Target, a four-helix bundle protein from unclassified Chitinophagaceae: MNDNKPYQSFTELTVWQVARALKNEVYELAKRLPADERFRLADQLIRASRSICANIAEGHGRYTYKEQSHFCIQARGSLSEVQNHLIDVMDCKYLSKEEISSIESKVDDTGKLLNGYITFLRNNINNKE

Starting binder, a nanobody (VHH): QVQLQESGGGLVQAGGSLRLSCAASGRTSSIQIVGWFRQAPGKEREFVAAILLSVSFTKYVDSVKGRFTISRDNSKNTVYLEMNSLKPEDTAVYYCGANRNVFINIERIDNVDYWGQGTQVTVSS

Modelled complex:
Amino acid sequence: MNDNKPYQSFTELTVWQVARALKNEVYELAKRLPADERFRLADQLIRASRSICANIAEGHGRYTYKEQSHFCIQARGSLSEVQNHLIDVMDCKYLSKEEISSIESKVDDTGKLLNGYITFLRNNINNKE
Amino acid sequence: QVQLQESGGGLVQAGGSLRLSCAASGRTSSIQIVGWFRQAPGKEREFVAAILLSVSFTKYVDSVKGRFTISRDNSKNTVYLEMNSLKPEDTAVYYCGANRNVFINIERIDNVDYWGQGTQVTVSS
Repeated sequence: MNDNKPYQSFTELTVWQVARALKNEVYELAKRLPADERFRLADQLIRASRSICANIAEGHGRYTYKEQSHFCIQARGSLSEVQNHLIDVMDCKYLSKEEISSIESKVDDTGKLLNGYITFLRNNINNKE
Repeated sequence: QVQLQESGGGLVQAGGSLRLSCAASGRTSSIQIVGWFRQAPGKEREFVAAILLSVSFTKYVDSVKGRFTISRDNSKNTVYLEMNSLKPEDTAVYYCGANRNVFINIERIDNVDYWGQGTQVTVSS
């Protein structure tokens, strides 16, 4: 692809693919919560994790690196919400630390890739002028 | 400058196993993704598997899922492809490829920054 054209589909972005794996695992975890939480903590987890992927996808559809970076920063905020809700899962004793360790690893990995992608986008803002 | 060298190819009977290695040398700290690709005679090079070096993420083409495993040795700058339950259709020259940019999909051959020279895998029936 050349400098004047958008990337192909957002589904080809590695950061989106990693975030998608996290979102899918969060969905499975949310189904393990008590029925009383279906429209509360489970709903919040599902929405926050889906928002990570949605913001990355929306940023990819934008023209400038500045706009793309803005949406990726929003995705990072949603990742923090997932982290918060996972703490709530443990505080309520719905699942143990061991039971959520895989998801916590994916949160960390997604965070690393998001931070790197944001830095990459910011470093390229002036190069696209 | 990065050099990639594949090894571990050979002749194997259907149902057998092989382990390919991709050793990286040079400015290897710049590599973010390593992938395996294959090219059968008369066909285009196709994606097989990839591993991200900074996080725990792997990806496979559907035809090899459950049979092939990509992994790495952090101490040796080496990525492996463990191939089990091999079929004659897996016969190809296998290439490793590396990309400096973790954000671009390396499933596309056009995105690969560095290629190895390839190793032949032949699966006989």

The site is mostly helical. The binder's CDR2 loop lies against target Thr14, Gln17, Val18, Asp109, Lys112 and Leu113. Its CDR3 loop hydrogen-bonds to target Glu12 and Thr14, and rests a phenylalanine on target Gly116, Tyr117 and Phe120. Numbering is sequential along each chain and follows no antibody scheme. All structures and binding effects here are computed, not measured.

## Mutant 1: positions 52 and 102

The binder takes two swaps, p.Leu52Ile and p.Val102Pro. Leu52 touches target Thr14 and Leu113, while Val102 touches Leu113 and hydrogen-bonds to Thr14 through its backbone.

The pair gives a large predicted gain and becomes the incumbent, the design on which the next swaps are made. Both positions keep their Thr14 contacts and leave Leu113. Binder Phe103 gains a backbone-to-backbone hydrogen bond with Thr14. At target Gln17, binder Asn105 makes contact and binder Glu107 replaces Lys59 as hydrogen-bond partner. Proline may stiffen CDR3 in a suitable shape, but neither swap can be credited alone.

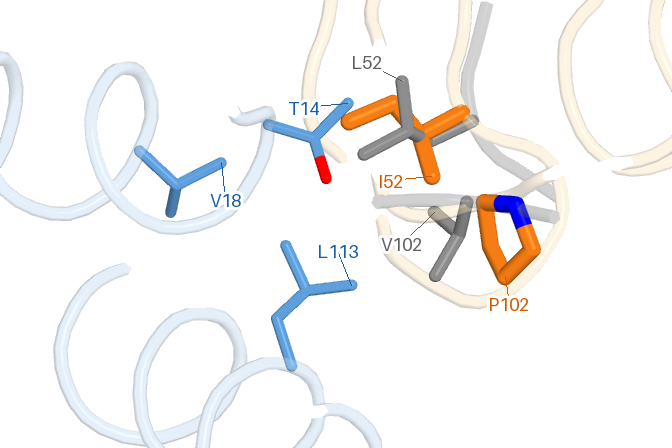
The swaps p.Leu52Ile and p.Val102Pro, with old side chains gray, new ones orange, and target Thr14, Val18 and Leu113 blue. Here and below, any dashes link polar atoms that lie close in one sampled model; the text follows the consensus of the predictions, so the two can differ.

## Mutant 2: position 57

In CDR2, p.Phe57Asn replaces a ring lying across target Gln17, Val18 and Ala21.

This is expected to hurt badly. Asn57 reaches only Val18, and binder Glu107 loses its bond to Gln17. A small polar amide probably cannot cover the helix face as the ring does.

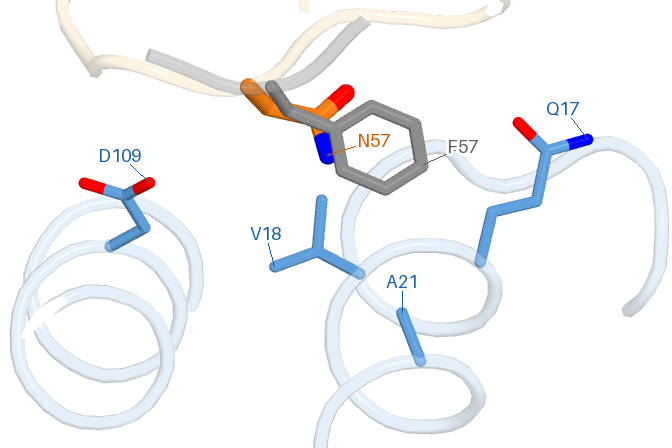
The swap p.Phe57Asn beside target Gln17, Val18, Ala21 and Asp109.

## Mutant 3: positions 102 and 111

The reversion p.Pro102Val comes with p.Asn111Ser. Pro102's backbone bonds to target Thr14, and Asn111 grazes target Glu12.

The result is a predicted loss. Val102 keeps the bond, and Ser111 brushes target Lys5. Binder Ile104 gains a backbone bond to Thr14, while target Gln17 trades binder Asn105 and Glu107 for Lys59. This fits a shaping role for proline, though the serine may share responsibility.

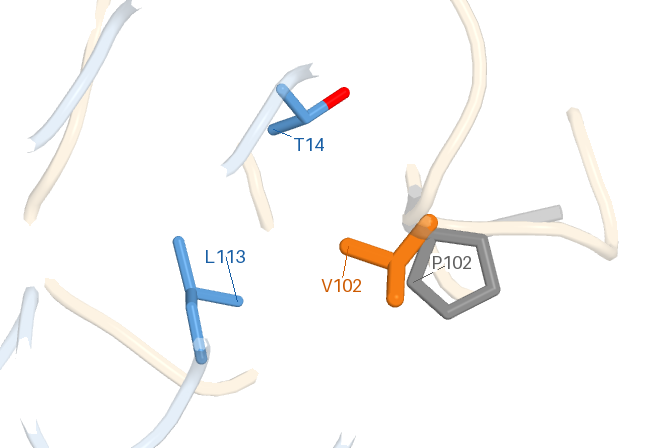
The swap p.Pro102Val with target Thr14 and Leu113.

## Mutant 4: position 100

The swap p.Arg100Val changes a CDR3 residue with no lasting target contact.

It is expected to help, and this mutant becomes the incumbent. Val100 has no lasting contact either, so the contacts do not explain the gain. An effect on loop shape or charge is possible.

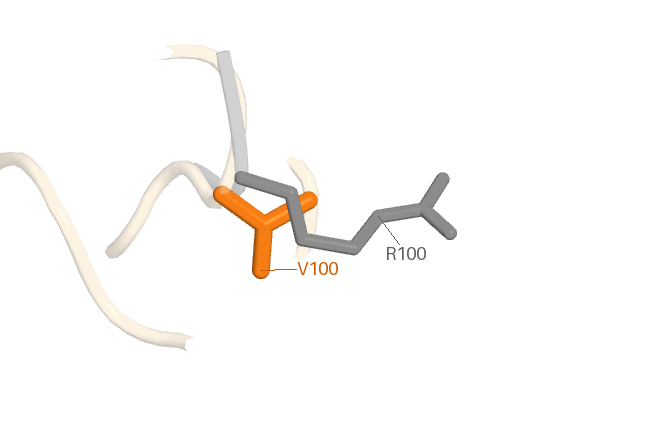
The swap p.Arg100Val, with no target residue near enough to draw.

## Mutant 5: position 104

With p.Ile104Arg, a positive side chain replaces one resting against target Gln8.

A large predicted loss follows. Arg104 sits near the like charge of target Lys5. Binder Ile52 leaves target Thr14, binder Phe57 leaves target Gln17, and binder Phe103 loses a backbone bond to Thr14. Repulsion in this particular loop arrangement may unsettle the wider interface.

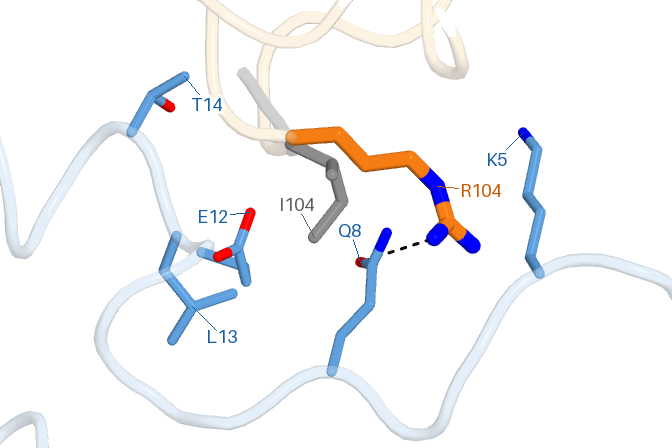
The swap p.Ile104Arg among target Lys5, Gln8, Glu12, Leu13 and Thr14.

## Mutant 6: positions 55 and 106

This mutant combines p.Val55Ile and p.Ile106Met. Val55 nestles against target Asp109, Lys112 and Leu113, whereas Ile106 has no consistent partner.

Together they are expected to hurt greatly. Ile55 adds target Val18 and Met106 reaches target Thr14, but binder Ile104 leaves target Gln8, and binder Asn105 and Glu107 lose contacts with target Gln17. Either new side chain could be displacing CDR3.

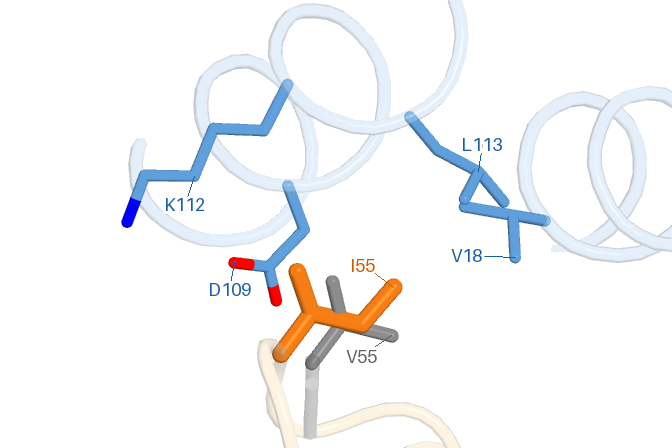
The swap p.Val55Ile with target Val18, Asp109, Lys112 and Leu113.

## Mutant 7: positions 55 and 110

Here p.Val55Ile, at the same Asp109, Lys112 and Leu113 patch of the target, accompanies p.Asp110Glu, at a binder position without stable contact.

The predicted loss is large. Glu110 finds no partner, and Ile55 again reaches target Val18. Binder Phe57, Phe103 and Ile104 lose contacts with target Gln17, Thr14 and Gln8 respectively. Suspicion falls on the shared isoleucine, though this pair does not isolate it.

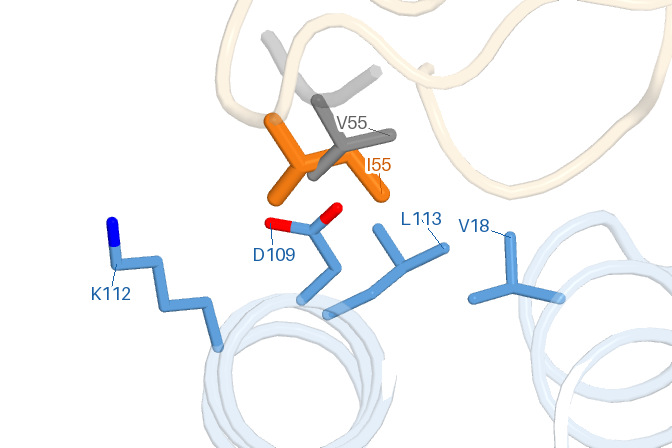
Target Val18, Asp109, Lys112 and Leu113 around p.Val55Ile.

## Mutant 8: position 56

The swap p.Ser56Gly removes a CDR2 side chain. Ser56's backbone bonds to target Asp109 in the starting design, but it has no persistent contact in the incumbent.

Predicted binding is essentially unchanged, and serine stays. Gly56 is likewise unengaged, suggesting that the side chain contributes little.

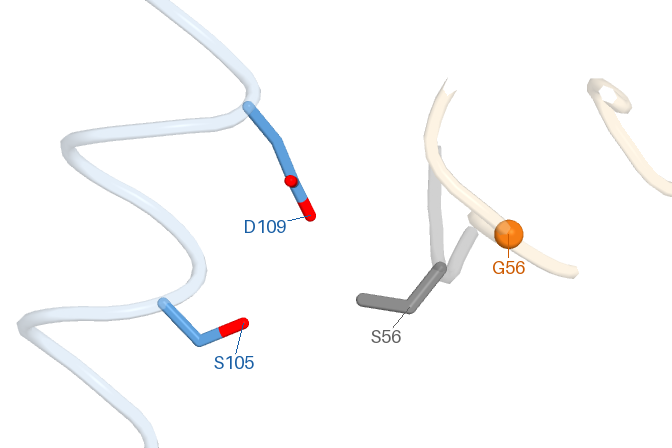
The swap p.Ser56Gly near target Ser105 and Asp109.

## Mutant 9: position 106

Now p.Ile106Met is made alone, replacing a residue with no regular hold on the target.

It brings a predicted loss. Met106 touches target Thr14, while binder Phe103 loses a backbone bond to that residue. Binder Ile104 also leaves target Gln8, and binder Asn105 loses its bond to target Gln17. The new contact seems to cost more than it supplies.

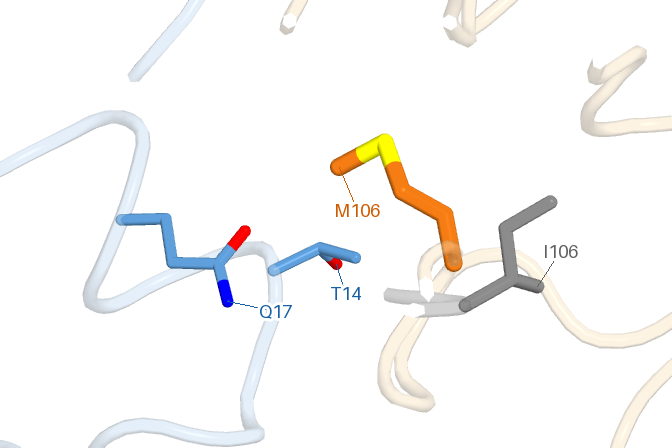
The swap p.Ile106Met beside target Thr14 and Gln17.

## Mutant 10: positions 104 and 106

The swaps p.Ile104Arg and p.Ile106Met are combined. Of the two isoleucines, only Ile104 has a steady partner, target Gln8.

The prediction is about level with the incumbent, which stays, although each swap alone is expected to hurt. Arg104 now skims target Glu12 and Thr14 instead of approaching Lys5, and Met106 skims Thr14 and Gln17. Binder Asn105 gains a hydrogen bond to Glu12, though binder Phe103 still loses one to Thr14. The loop may settle differently and escape the repulsion, so the single effects do not add.

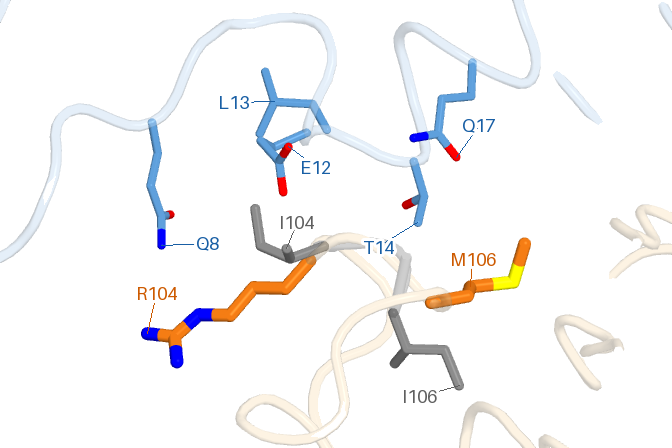
The swaps p.Ile104Arg and p.Ile106Met with target Gln8, Glu12, Leu13, Thr14 and Gln17.

## Mutant 11: position 55

On its own, p.Val55Ile adds a carbon to the side chain facing target Asp109, Lys112 and Leu113.

That is enough for a large predicted loss. Ile55 gains target Val18 and gives up Leu113, and CDR3 loses contacts with target Gln8, Thr14 and Gln17. The extra bulk probably shifts how the binder sits.

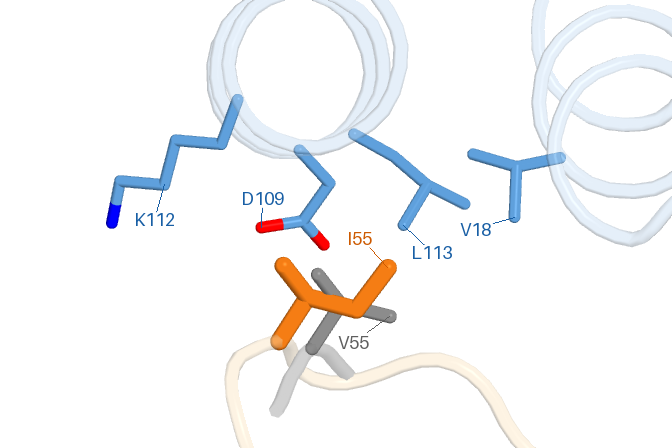
The lone swap p.Val55Ile against target Val18, Asp109, Lys112 and Leu113.

## Mutant 12: positions 55 and 99

The swap p.Asn99Met joins p.Val55Ile. Asn99 has no settled contact, and Val55 meets target Asp109, Lys112 and Leu113.

The combination is expected to hurt severely. Met99 gains no partner, and Ile55 keeps valine's. Binder Lys59 bonds to target Gln17, but CDR3 again loses contacts with target Gln8, Thr14 and Gln17. Ile55 does not reach target Val18 here, so that contact alone is unlikely to explain its cost.

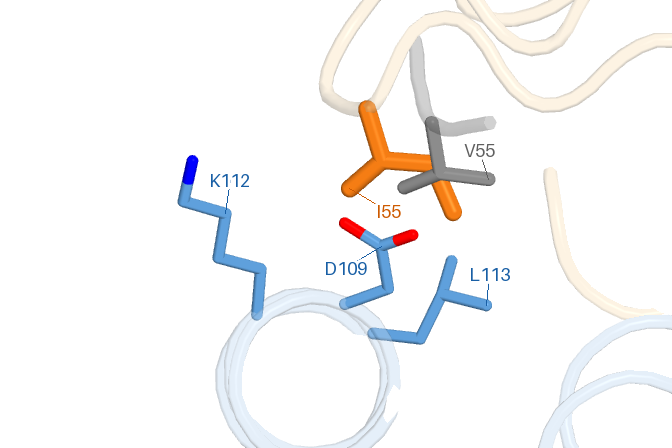
The swap p.Val55Ile beside target Asp109, Lys112 and Leu113.

## Mutant 13: positions 56 and 105

This mutant carries p.Ser56Glu and p.Asn105Gly. Ser56 is unengaged, while Asn105 pairs backbone to backbone with target Glu12 and both touches and hydrogen-bonds to target Gln17.

Neither gain nor loss is predicted, and the incumbent stands. Glu56 stays unengaged, and Gly105 keeps only the backbone bond. That bond, which needs no side chain, may be what matters here.

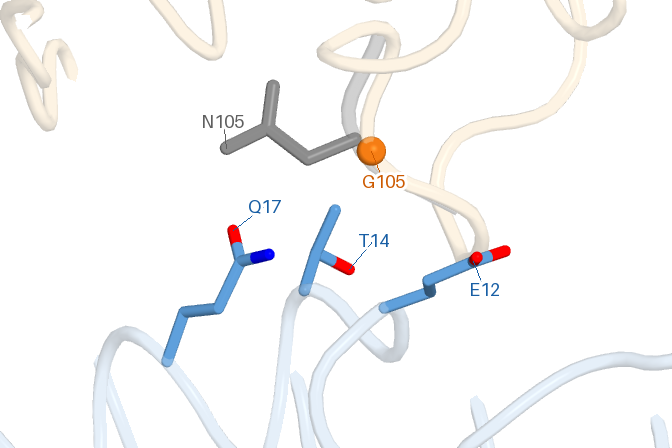
The swap p.Asn105Gly with target Glu12, Thr14 and Gln17.

## Mutant 14: positions 105 and 107

Both p.Asn105Ser and p.Glu107Gln replace hydrogen-bond partners of target Gln17. Asn105 also pairs with the backbone of target Glu12.

Expected binding holds about steady, and neither swap is kept. Ser105 retains the backbone bond and leans on Glu12, Gln107 only grazes Gln17, and binder Ile52 picks up target Leu113. The bonds to Gln17 appear dispensable.

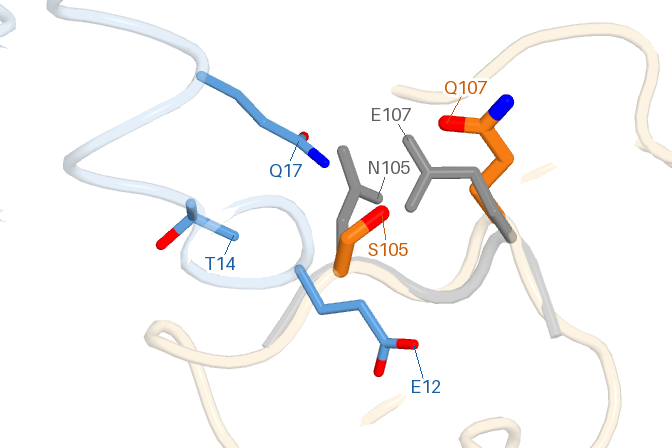
The swaps p.Asn105Ser and p.Glu107Gln near target Glu12, Thr14 and Gln17.

## Mutant 15: position 111

With p.Asn111Asp, a residue lightly touching target Lys5 and Glu12 becomes negative.

The outcome is a large predicted loss, despite a new salt bridge to Lys5. Binder Phe103 loses a backbone bond to target Thr14, and binder Asn105 leaves target Gln17. The charge pair may draw CDR3 out of position.

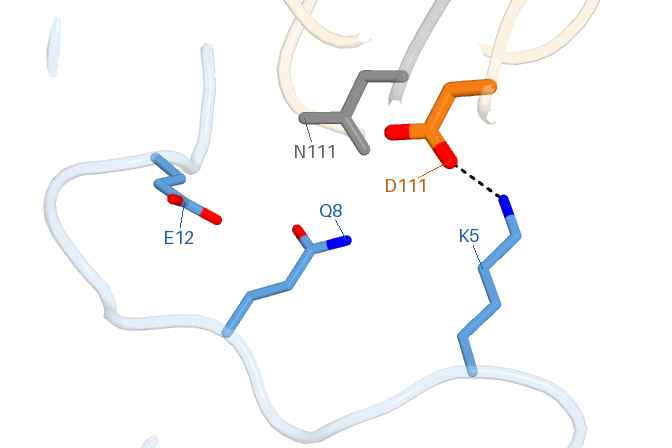
The swap p.Asn111Asp with target Lys5, Gln8 and Glu12.

## The resulting design

The best design is mutant 4, which carries p.Leu52Ile, p.Arg100Val and p.Val102Pro. It shows a large predicted gain over the start, and its interface is modelled with confidence.

Final sequence: QVQLQESGGGLVQAGGSLRLSCAASGRTSSIQIVGWFRQAPGKEREFVAAIILSVSFTKYVDSVKGRFTISRDNSKNTVYLEMNSLKPEDTAVYYCGANVNPFINIERIDNVDYWGQGTQVTVSS

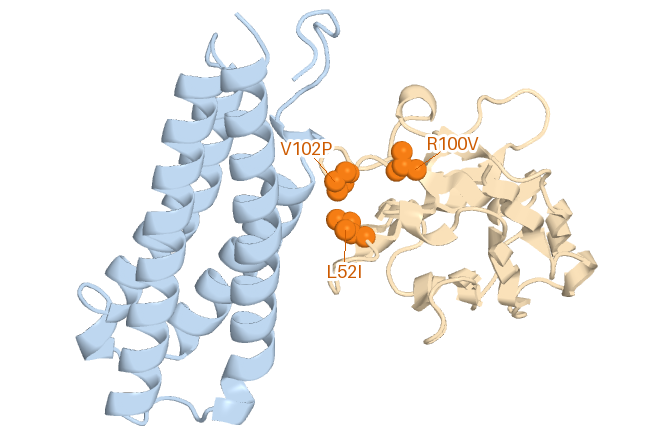
The final complex, with the target pale blue, the binder pale orange and the changed side chains as orange spheres.

## What the target wants

In the binder's CDR2, the predictions favor a broad hydrophobic side chain like Phe57 over target Gln17, Val18 and Ala21, and compact Val55 against target Asp109, Lys112 and Leu113. They favor binder Ile52 and Pro102 as a pair at target Thr14, and valine over arginine at binder position 100.

In CDR3, the favored design makes backbone hydrogen bonds from positions 102 and 103 to target Thr14 and from 105 to target Glu12. Binder Phe103 covers target Gly116, Tyr117 and Phe120, and binder Arg108 forms a salt bridge with Glu12 while lying near target Lys5, though no swap tests either residue. Binder positions 56, 105 and 107 tolerate the side chains tried.

The predictions argue against binder Ile55, Asn57 and Asp111, and against Arg104 or Met106 singly, which together merely break even. They favor preserving the fit of CDR3 along target Gln8 to Thr14 over adding a contact or salt bridge that disturbs it.